A nanobody against an archaeal Activator of Hsp90 ATPase homologue

The target is an Activator of Hsp90 ATPase homologue 1/2-like C-terminal domain-containing protein from Candidatus Lokiarchaeota archaeon, possibly a single domain of it: MPKIAGNIKIETNPEKIYNILTDGEQTVKWNPIVNEITVLEEHKYLLKSTIGDMTINKIESVKDVYIKWRMEQSDLHSMGYILEEKLPISKVELWVEFEDKKFKKQFKEAANLTLEGLKKYIDYIEAGGNILEYKKQ

The starting binder is a nanobody (VHH): QVQLVESGGGLVQAGDSLRLSCAASGRTSDVESIGWFRQAPGKERERVASIKKSDGSTDYADSVKGRFTISRDNAKRTLYLQMNTLKPEDTAVYYCAAFSKYGRFYWGQGTQVTVSS

Modelled complex:
Amino acid sequence: MPKIAGNIKIETNPEKIYNILTDGEQTVKWNPIVNEITVLEEHKYLLKSTIGDMTINKIESVKDVYIKWRMEQSDLHSMGYILEEKLPISKVELWVEFEDKKFKKQFKEAANLTLEGLKKYIDYIEAGGNILEYKKQ
Amino acid sequence: QVQLVESGGGLVQAGDSLRLSCAASGRTSDVESIGWFRQAPGKERERVASIKKSDGSTDYADSVKGRFTISRDNAKRTLYLQMNTLKPEDTAVYYCAAFSKYGRFYWGQGTQVTVSS
């Protein structure tokens, strides 16, 4: 199964990043790939995104370290975030596993946009921004 | 595929020490780090301590720093967690886990540690 990964450095602690990432409903606020989100069950969501509609389900997590999502009705199979504290920053890796390798470039670009969107959102919050007023780019 | 089996859990008193062991078998060439994790009733699973394969560097949760020591015997393919000065809040199921590329965690079955006051 084809795989890609990207990473980014964010000037905050892993706990703040983890709390944002594990809140699937919040994703639409910061992730430029996600257009709409619907809560289906606890930790299960329907996403409308620039790379297709899909159901996502949090299947594994370790507090402040790791989150894994399983995707259905998509060429995306699974994805996850790995958080590493490197004071004063955290390193965030996003990996993606998918079916057809022809989508490798598209999904790598989407992963990079996702990581950049996450960083922009968190930087805004760390600068004292009001989450209710945030507009993602 | 790596397989992990924990042992050494039990019921102890506050202030006691306990040593956990984790035997690793199978293919370990993909493993980037190995560590101890725990889950208390009603709480999320959390990292306790880990060792990176690449440089042997260790990482500890703040709650266990100075009390717990992770170590590895490569010849025996065994990971240890020395737990000193145990507290009731250390009560949990302790898991050995290996982390591989692309966020793959391989988990042991867990061993219960119960610390009574």
């Amino acid at each position: 199964m084809p795989k890609i990964a990207g990473n980014i450095k964010i000037e905050t602690n892993p706990e703040k990043i983890y709390n944002i990432l594990t809140d699937g409903e919040q994703t639409v606020k910061w992730n430029p790939i996600v257009n709409e989100i619907t809560v289906l069950e606890e930790h299960k969501y329907l996403l409308k995104s620039t790379i297709g509609d899909m159901t996502i389900n949090k299947i594994e997590s370790v507090k402040d370290v790791y989150i894994k999502w399983r995707m259905e009705q998509s060429d995306l199979h699974s994805m996850g975030y790995i958080l590493e504290e490197k004071l004063p920053i955290s390193k965030v890796e996003l990996w993606v596993e998918f079916e057809d390798k022809k989508f490798k470039k598209q999904f790598k670009e989407a992963a990079n946009l996702t990581l950049e969107g996450l960083k922009k959102y968190i930087d805004y919050i760390e600068a004292g921004g009001n989450i209710l007023e945030y507009k993602k780019q | 595929q790596v397989q992990l089996v924990e042992s050494g859990g039990g019921l102890v008193q506050a202030g006691d020490s306990l040593r956990l062991s984790c035997a690793a078998s199978g293919r370990t060439s993909d493993v980037e780090s190995i560590g101890w994790f725990r889950q208390a009733p009603g709480k999320e699973r959390e990292r306790v301590a880990s060792i990176k394969k690449s440089d042997g560097s260790t990482d500890y949760a703040d709650s266990v720093k100075g009390r717990f020591t992770i170590s590895r015997d490569n010849a025996k393919r065994t990971l240890y967690l020395q737990m000193n000065t145990l507290k009731p809040e250390d009560t949990a199921v302790y898991y050995c886990a290996a982390f591989s590329k692309y966020g793959r965690f391989y988990w042991g079955q867990g061993t219960q540690v119960t610390v009574s006051s």

The site consists mostly of strands. The binder's framework meets one part of it: Phe37 and Trp107 lie against target Val62, Arg47 lies against target Val65, and Glu44, Arg45 and Trp107 hydrogen-bond to target Tyr18, Lys63 and Glu60, respectively. CDR3 covers a neighboring patch that includes target Lys3, Tyr66, Ile82 and Trp95, while CDR2 reaches target Glu84. Numbering is sequential along each chain and follows no antibody scheme.

All structures are computed, and each effect comes from comparing modelled interfaces, with nothing measured. Every replacement is made in the running best, which at first is the starting binder.

1. F105H changes a CDR3 phenylalanine that rests on target Tyr66. The predicted verdict is a severely impaired binder, and the replacement is dropped. The mutant cannot be placed reliably on the target. Histidine keeps a ring but is smaller and more polar, so it probably makes a poor substitute in a nonpolar contact.

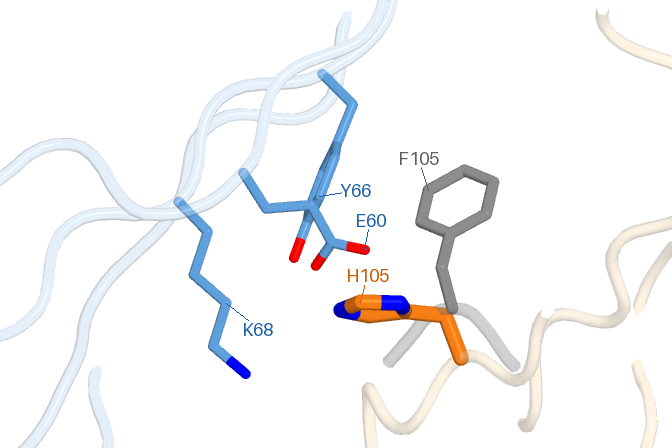
F105H, laid onto the earlier design's pose near target Glu60, Tyr66 and Lys68, with the old side chain gray, the new one orange and target residues blue. In every panel, a dashed line is a polar contact in that particular model; a bond that most other predictions lack is treated as absent in the text.

2. G103L adds a side chain to a CDR3 glycine whose backbone hydrogen-bonds to target Tyr66. The mutant is predicted to fall far short of the running best and is set aside. No dependable binding arrangement emerges. Leucine may fit badly in this stretch of loop, though the contacts cannot show why.

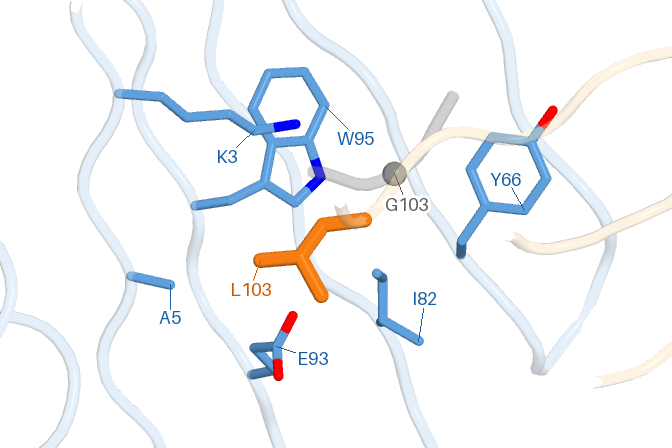
G103L among target Lys3, Ala5, Tyr66, Ile82, Glu93 and Trp95.

3. E32R reverses the charge of a CDR1 glutamate that has no lasting contact with the target. The computed effect is favorable, and the mutant becomes the running best. Arg32 just grazes target Glu93. With so light a contact, the gain probably comes from placing a positive charge instead of a negative one near that carboxylate.

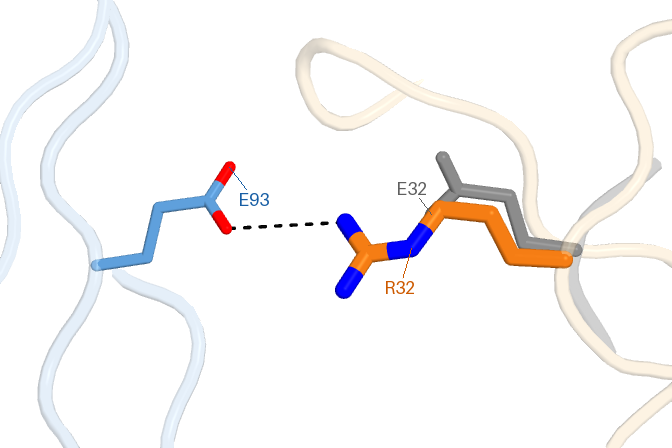
E32R beside target Glu93.

4. F105Y adds a hydroxyl to the ring lying against target Tyr66. The prediction is for a much poorer binder, so Phe105 stays. The model finds no convincing placement for the mutant. Aromatic character is apparently not enough, and the position may have no room or partner for a polar group.

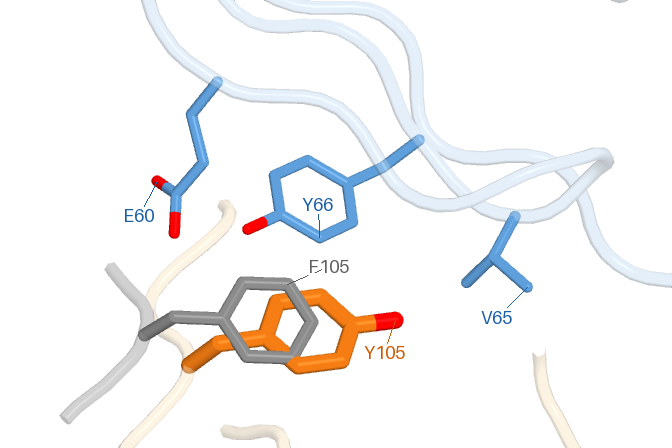
F105Y near target Glu60, Val65 and Tyr66.

5. Y102T shrinks a CDR3 tyrosine that, in the running best, lies against target Lys3 and Ile4. The mutant is expected to match the running best and is not adopted. Thr102 makes a backbone hydrogen bond to target Lys3. Elsewhere, binder Phe105 gains contact with target Val62, and binder Arg104 no longer sits close to target Lys3. Either the ring contributes little or these adjustments make up for it.

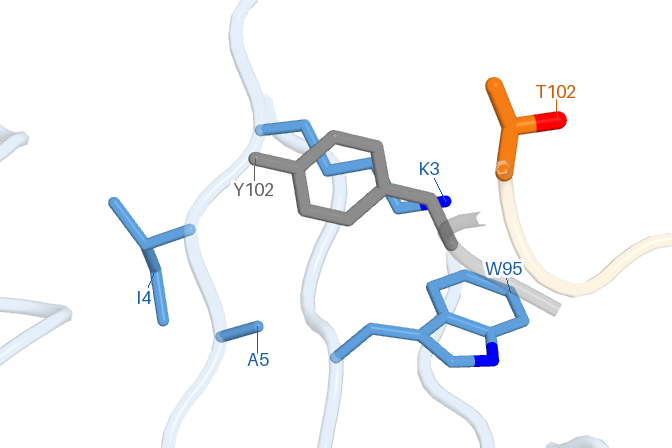
Y102T with target Lys3, Ile4, Ala5 and Trp95.

6. Y102W puts a larger ring in place of the same tyrosine, next to target Lys3 and Ile4. It has essentially no computed effect, and Tyr102 remains. The tryptophan leans on Lys3 but not on Ile4, so its extra surface seems to find nothing more to cover.

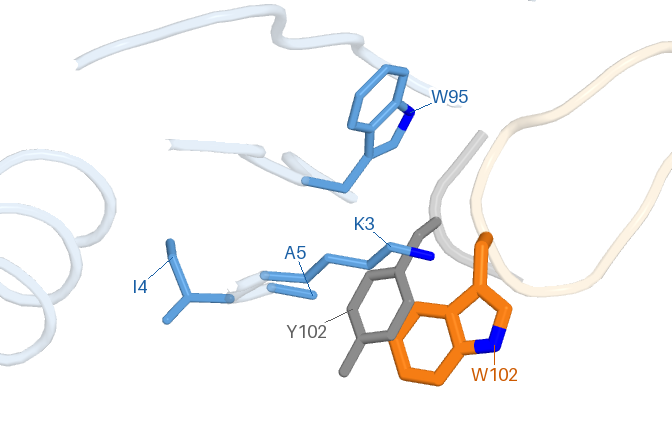
Y102W with target Lys3, Ile4, Ala5 and Trp95.

7. Y102H offers target Lys3 and Ile4 a smaller, more polar ring. The modelled verdict is an equivalent binder, and the running best stands. His102 only brushes Lys3. Binder Phe99 gains contact with target Tyr66, while binder Arg104 comes near the like charge of target Lys68. Taken together, the mutants at 102 suggest that this side chain matters little.

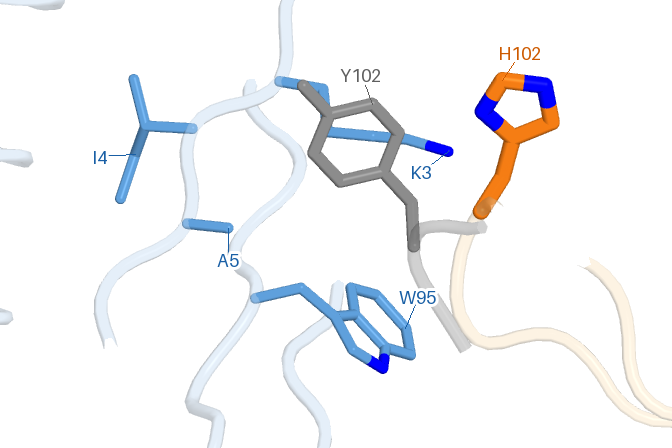
Y102H with target Lys3, Ile4, Ala5 and Trp95.

8. R104D reverses the charge of a CDR3 arginine that forms a salt bridge with target Glu97 but also lies close to target Lys3. The mutant is predicted to outbind the running best by a wide margin and takes its place. Asp104 pairs with target Lys68. Binder Tyr102 trades its packing on target Lys3 for a backbone hydrogen bond, and the backbone of binder Gly103 gains a bond to target Trp95. Removing a positive charge from between lysines probably relieves repulsion and lets the loop settle.

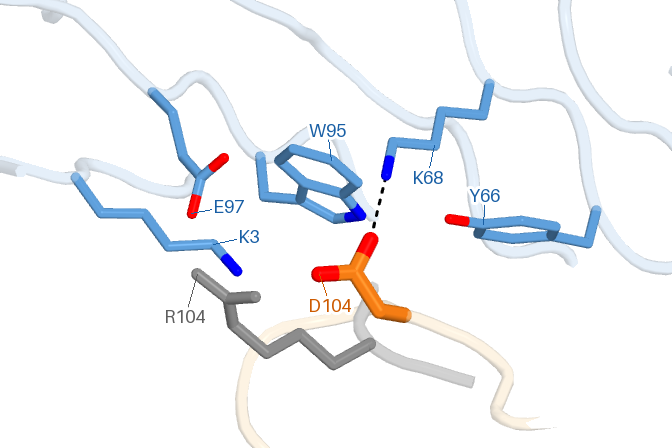
R104D among target Lys3, Tyr66, Lys68, Trp95 and Glu97.

9. D104N neutralizes the aspartate paired with target Lys68 while keeping nearly the same shape. The computed effect is negligible, and Asp104 is retained. Asn104 makes only glancing contact with target Tyr66, Lys68 and Trp95. Since the salt bridge can go at no evident cost, the preceding gain likely owes more to removing arginine than to forming an ion pair.

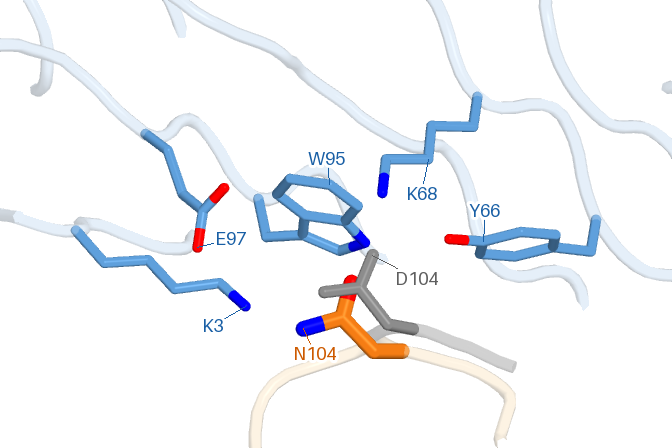
D104N among target Lys3, Tyr66, Lys68, Trp95 and Glu97.

10. F99L replaces a CDR3 phenylalanine that now contacts target Tyr66 and Ile82. The predicted verdict is an improved binder, which becomes the running best. Leu99 keeps the contact with Ile82 and gives up Tyr66. A smaller, more flexible nonpolar side chain may sit more comfortably here, but the contacts alone do not explain the gain.

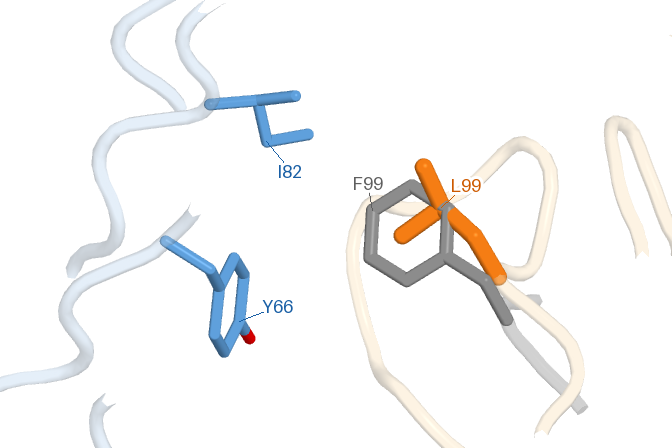
F99L beside target Tyr66 and Ile82.

11. D104R restores arginine where the aspartate now forms salt bridges with target Lys3 and Lys68. The mutant is expected to underperform the running best, so Asp104 stays. Arg104 holds no persistent contact with the target, not even its former one with Glu97. This fits the view that a long cation is unwelcome near these lysines.

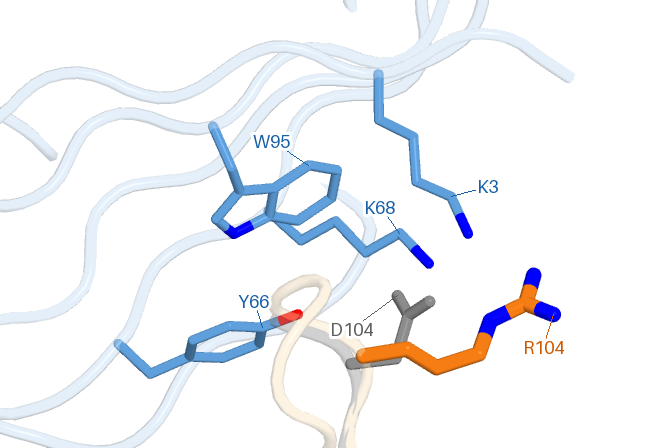
D104R among target Lys3, Tyr66, Lys68 and Trp95.

12. G103Y puts a large ring on the glycine whose backbone now bonds to target Tyr66 and Trp95. The computed effect is neutral, and Gly103 is kept. Tyr103 spreads over target Ala5, Ile82, Glu93 and Trp95 and hydrogen-bonds to Glu93. The backbone bond to Tyr66 survives, but the one to Trp95 is lost. The new contacts may simply repay the cost of fitting in a side chain. Bulk alone cannot account for the result with leucine, although that was tried in an earlier design.

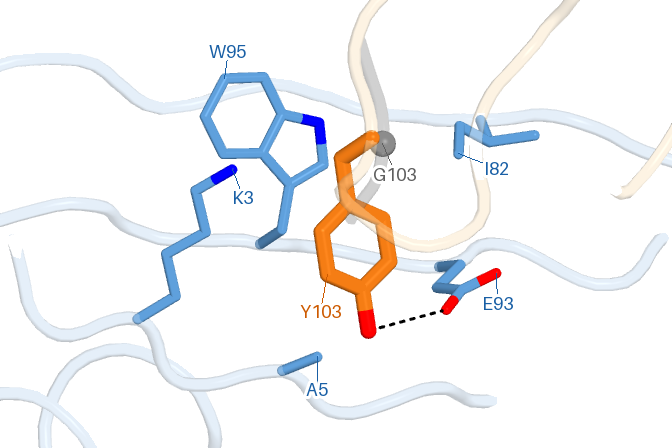
G103Y among target Lys3, Ala5, Ile82, Glu93 and Trp95.

13. S29D introduces a negative charge at a CDR1 serine that makes no regular contact with the target. The prediction is for an equivalent binder, and the replacement is not carried forward. Asp29 also stays clear of the target, presumably too far away for its charge to count.

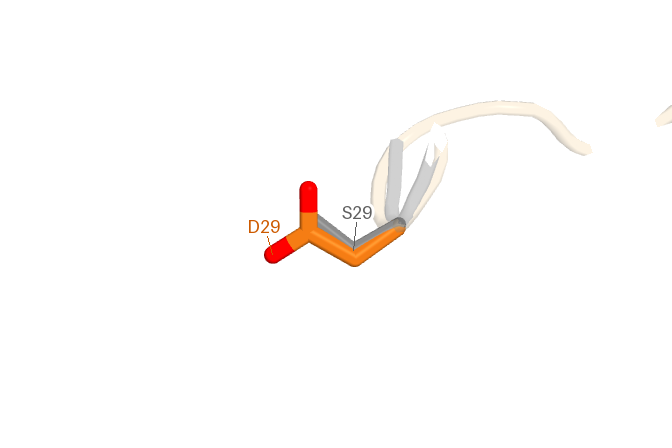
S29D, with no target residue close enough to be drawn.

14. F105R exchanges the ring on target Tyr66 for a long, positively charged side chain. The mutant is predicted to lag far behind the running best and is discarded. Its position on the target is left uncertain. Arginine can stack on aromatic rings in principle, but here its polarity probably outweighs any such benefit.

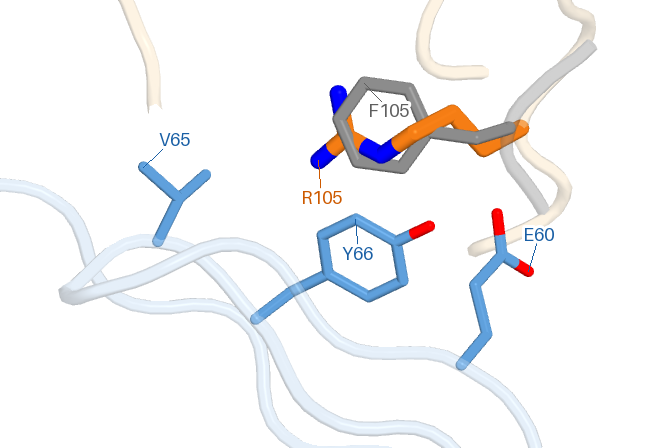
F105R near target Glu60, Val65 and Tyr66.

15. K52Q removes the charge from a CDR2 lysine that forms a salt bridge with target Glu84. The modelled effect is negligible, and Lys52 remains. Gln52 finds no stable partner on the target. The ion pair seems to add little, as is common when water competes for both charges.

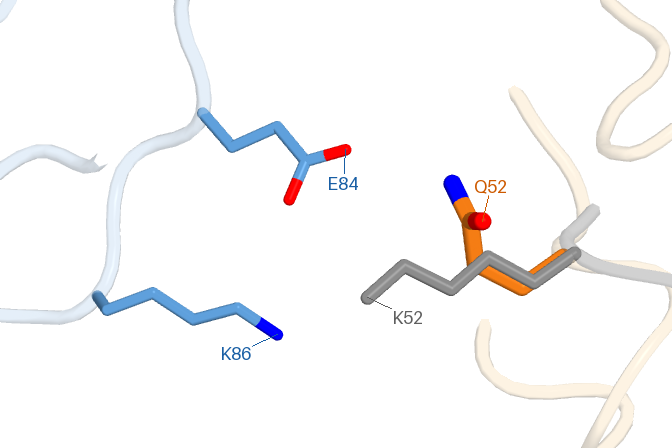
K52Q near target Glu84 and Lys86.

16. F105K sets a flexible chain ending in an amine where the phenyl ring meets target Tyr66. The predicted verdict is a badly impaired binder, and Phe105 is kept. Again no trustworthy complex is obtained. Every replacement tried here adds polarity, which suggests that the position needs a nonpolar group.

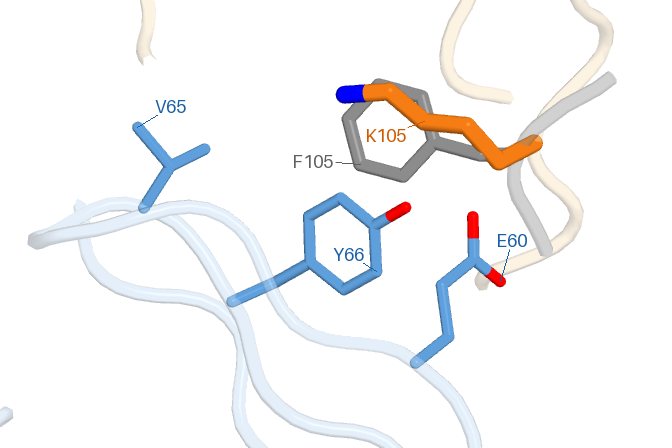
F105K near target Glu60, Val65 and Tyr66.

17. R32W replaces the CDR1 arginine, which in the running best forms a full salt bridge with target Glu93. The mutant is expected to bind far more weakly and is dropped. Trp32 makes only marginal contact with Glu93. The loss of charge pairing is the likely cause, in keeping with arginine's advantage over glutamate, though the bulky ring may add to the penalty.

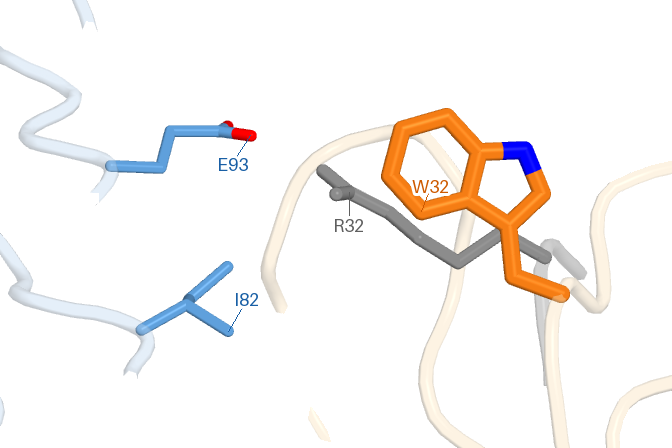
R32W near target Ile82 and Glu93.

18. G103V places a short, branched side chain on the glycine whose backbone bonds to target Tyr66 and Trp95. The computed effect is unfavorable, so Gly103 stays. Val103 lies against target Ile82, Glu93 and Trp95 and keeps the backbone bond to Trp95, but loses the one to Tyr66. Glycine and tyrosine both preserve that bond and fare better, so it may matter more than added packing.

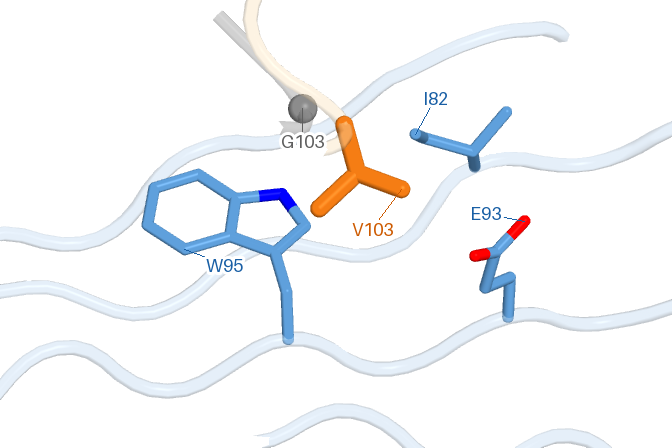
G103V among target Ile82, Glu93 and Trp95.

The best design overall carries E32R/F99L/R104D. Its interface is modelled with confidence, and it is predicted to bind far better than the starting nanobody: QVQLVESGGGLVQAGDSLRLSCAASGRTSDVRSIGWFRQAPGKERERVASIKKSDGSTDYADSVKGRFTISRDNAKRTLYLQMNTLKPEDTAVYYCAALSKYGDFYWGQGTQVTVSS

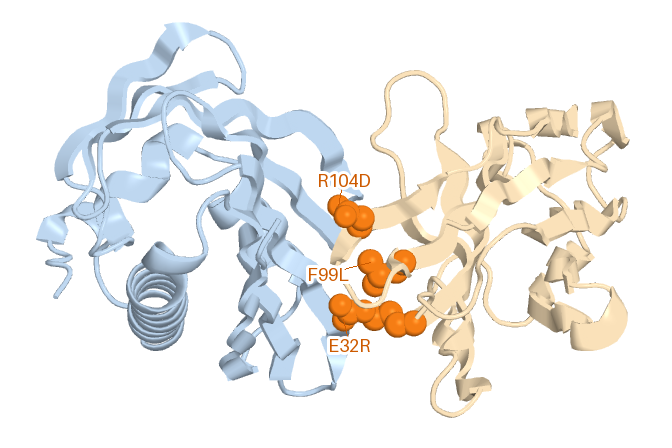
The final complex, with the target pale blue, the binder pale orange and the side chains that differ from the start shown as orange spheres.

The predictions favor a binder that keeps a nonpolar CDR3 contact and respects the charges around it. Phe105 on target Tyr66 is the least tolerant position tested: histidine, tyrosine, arginine and lysine are all to be avoided, while other nonpolar residues remain untried. Position 32 favors arginine facing target Glu93, over either glutamate or tryptophan. Position 104, near target Lys3 and Lys68, favors a short acidic or neutral polar side chain, aspartate or asparagine, and disfavors arginine. At 99, leucine against target Ile82 is preferred to phenylalanine.

Glycine at 103 allows backbone bonds to target Tyr66 and Trp95. Tyrosine is tolerated there, but the branched aliphatic residues leucine and valine are disfavored. Positions 29, 52 and 102 accept the replacements tried with little predicted change. The framework contacts of binder Phe37, Glu44, Arg45, Arg47 and Trp107 persist in the final model, but these residues are never varied, so their individual importance is unknown.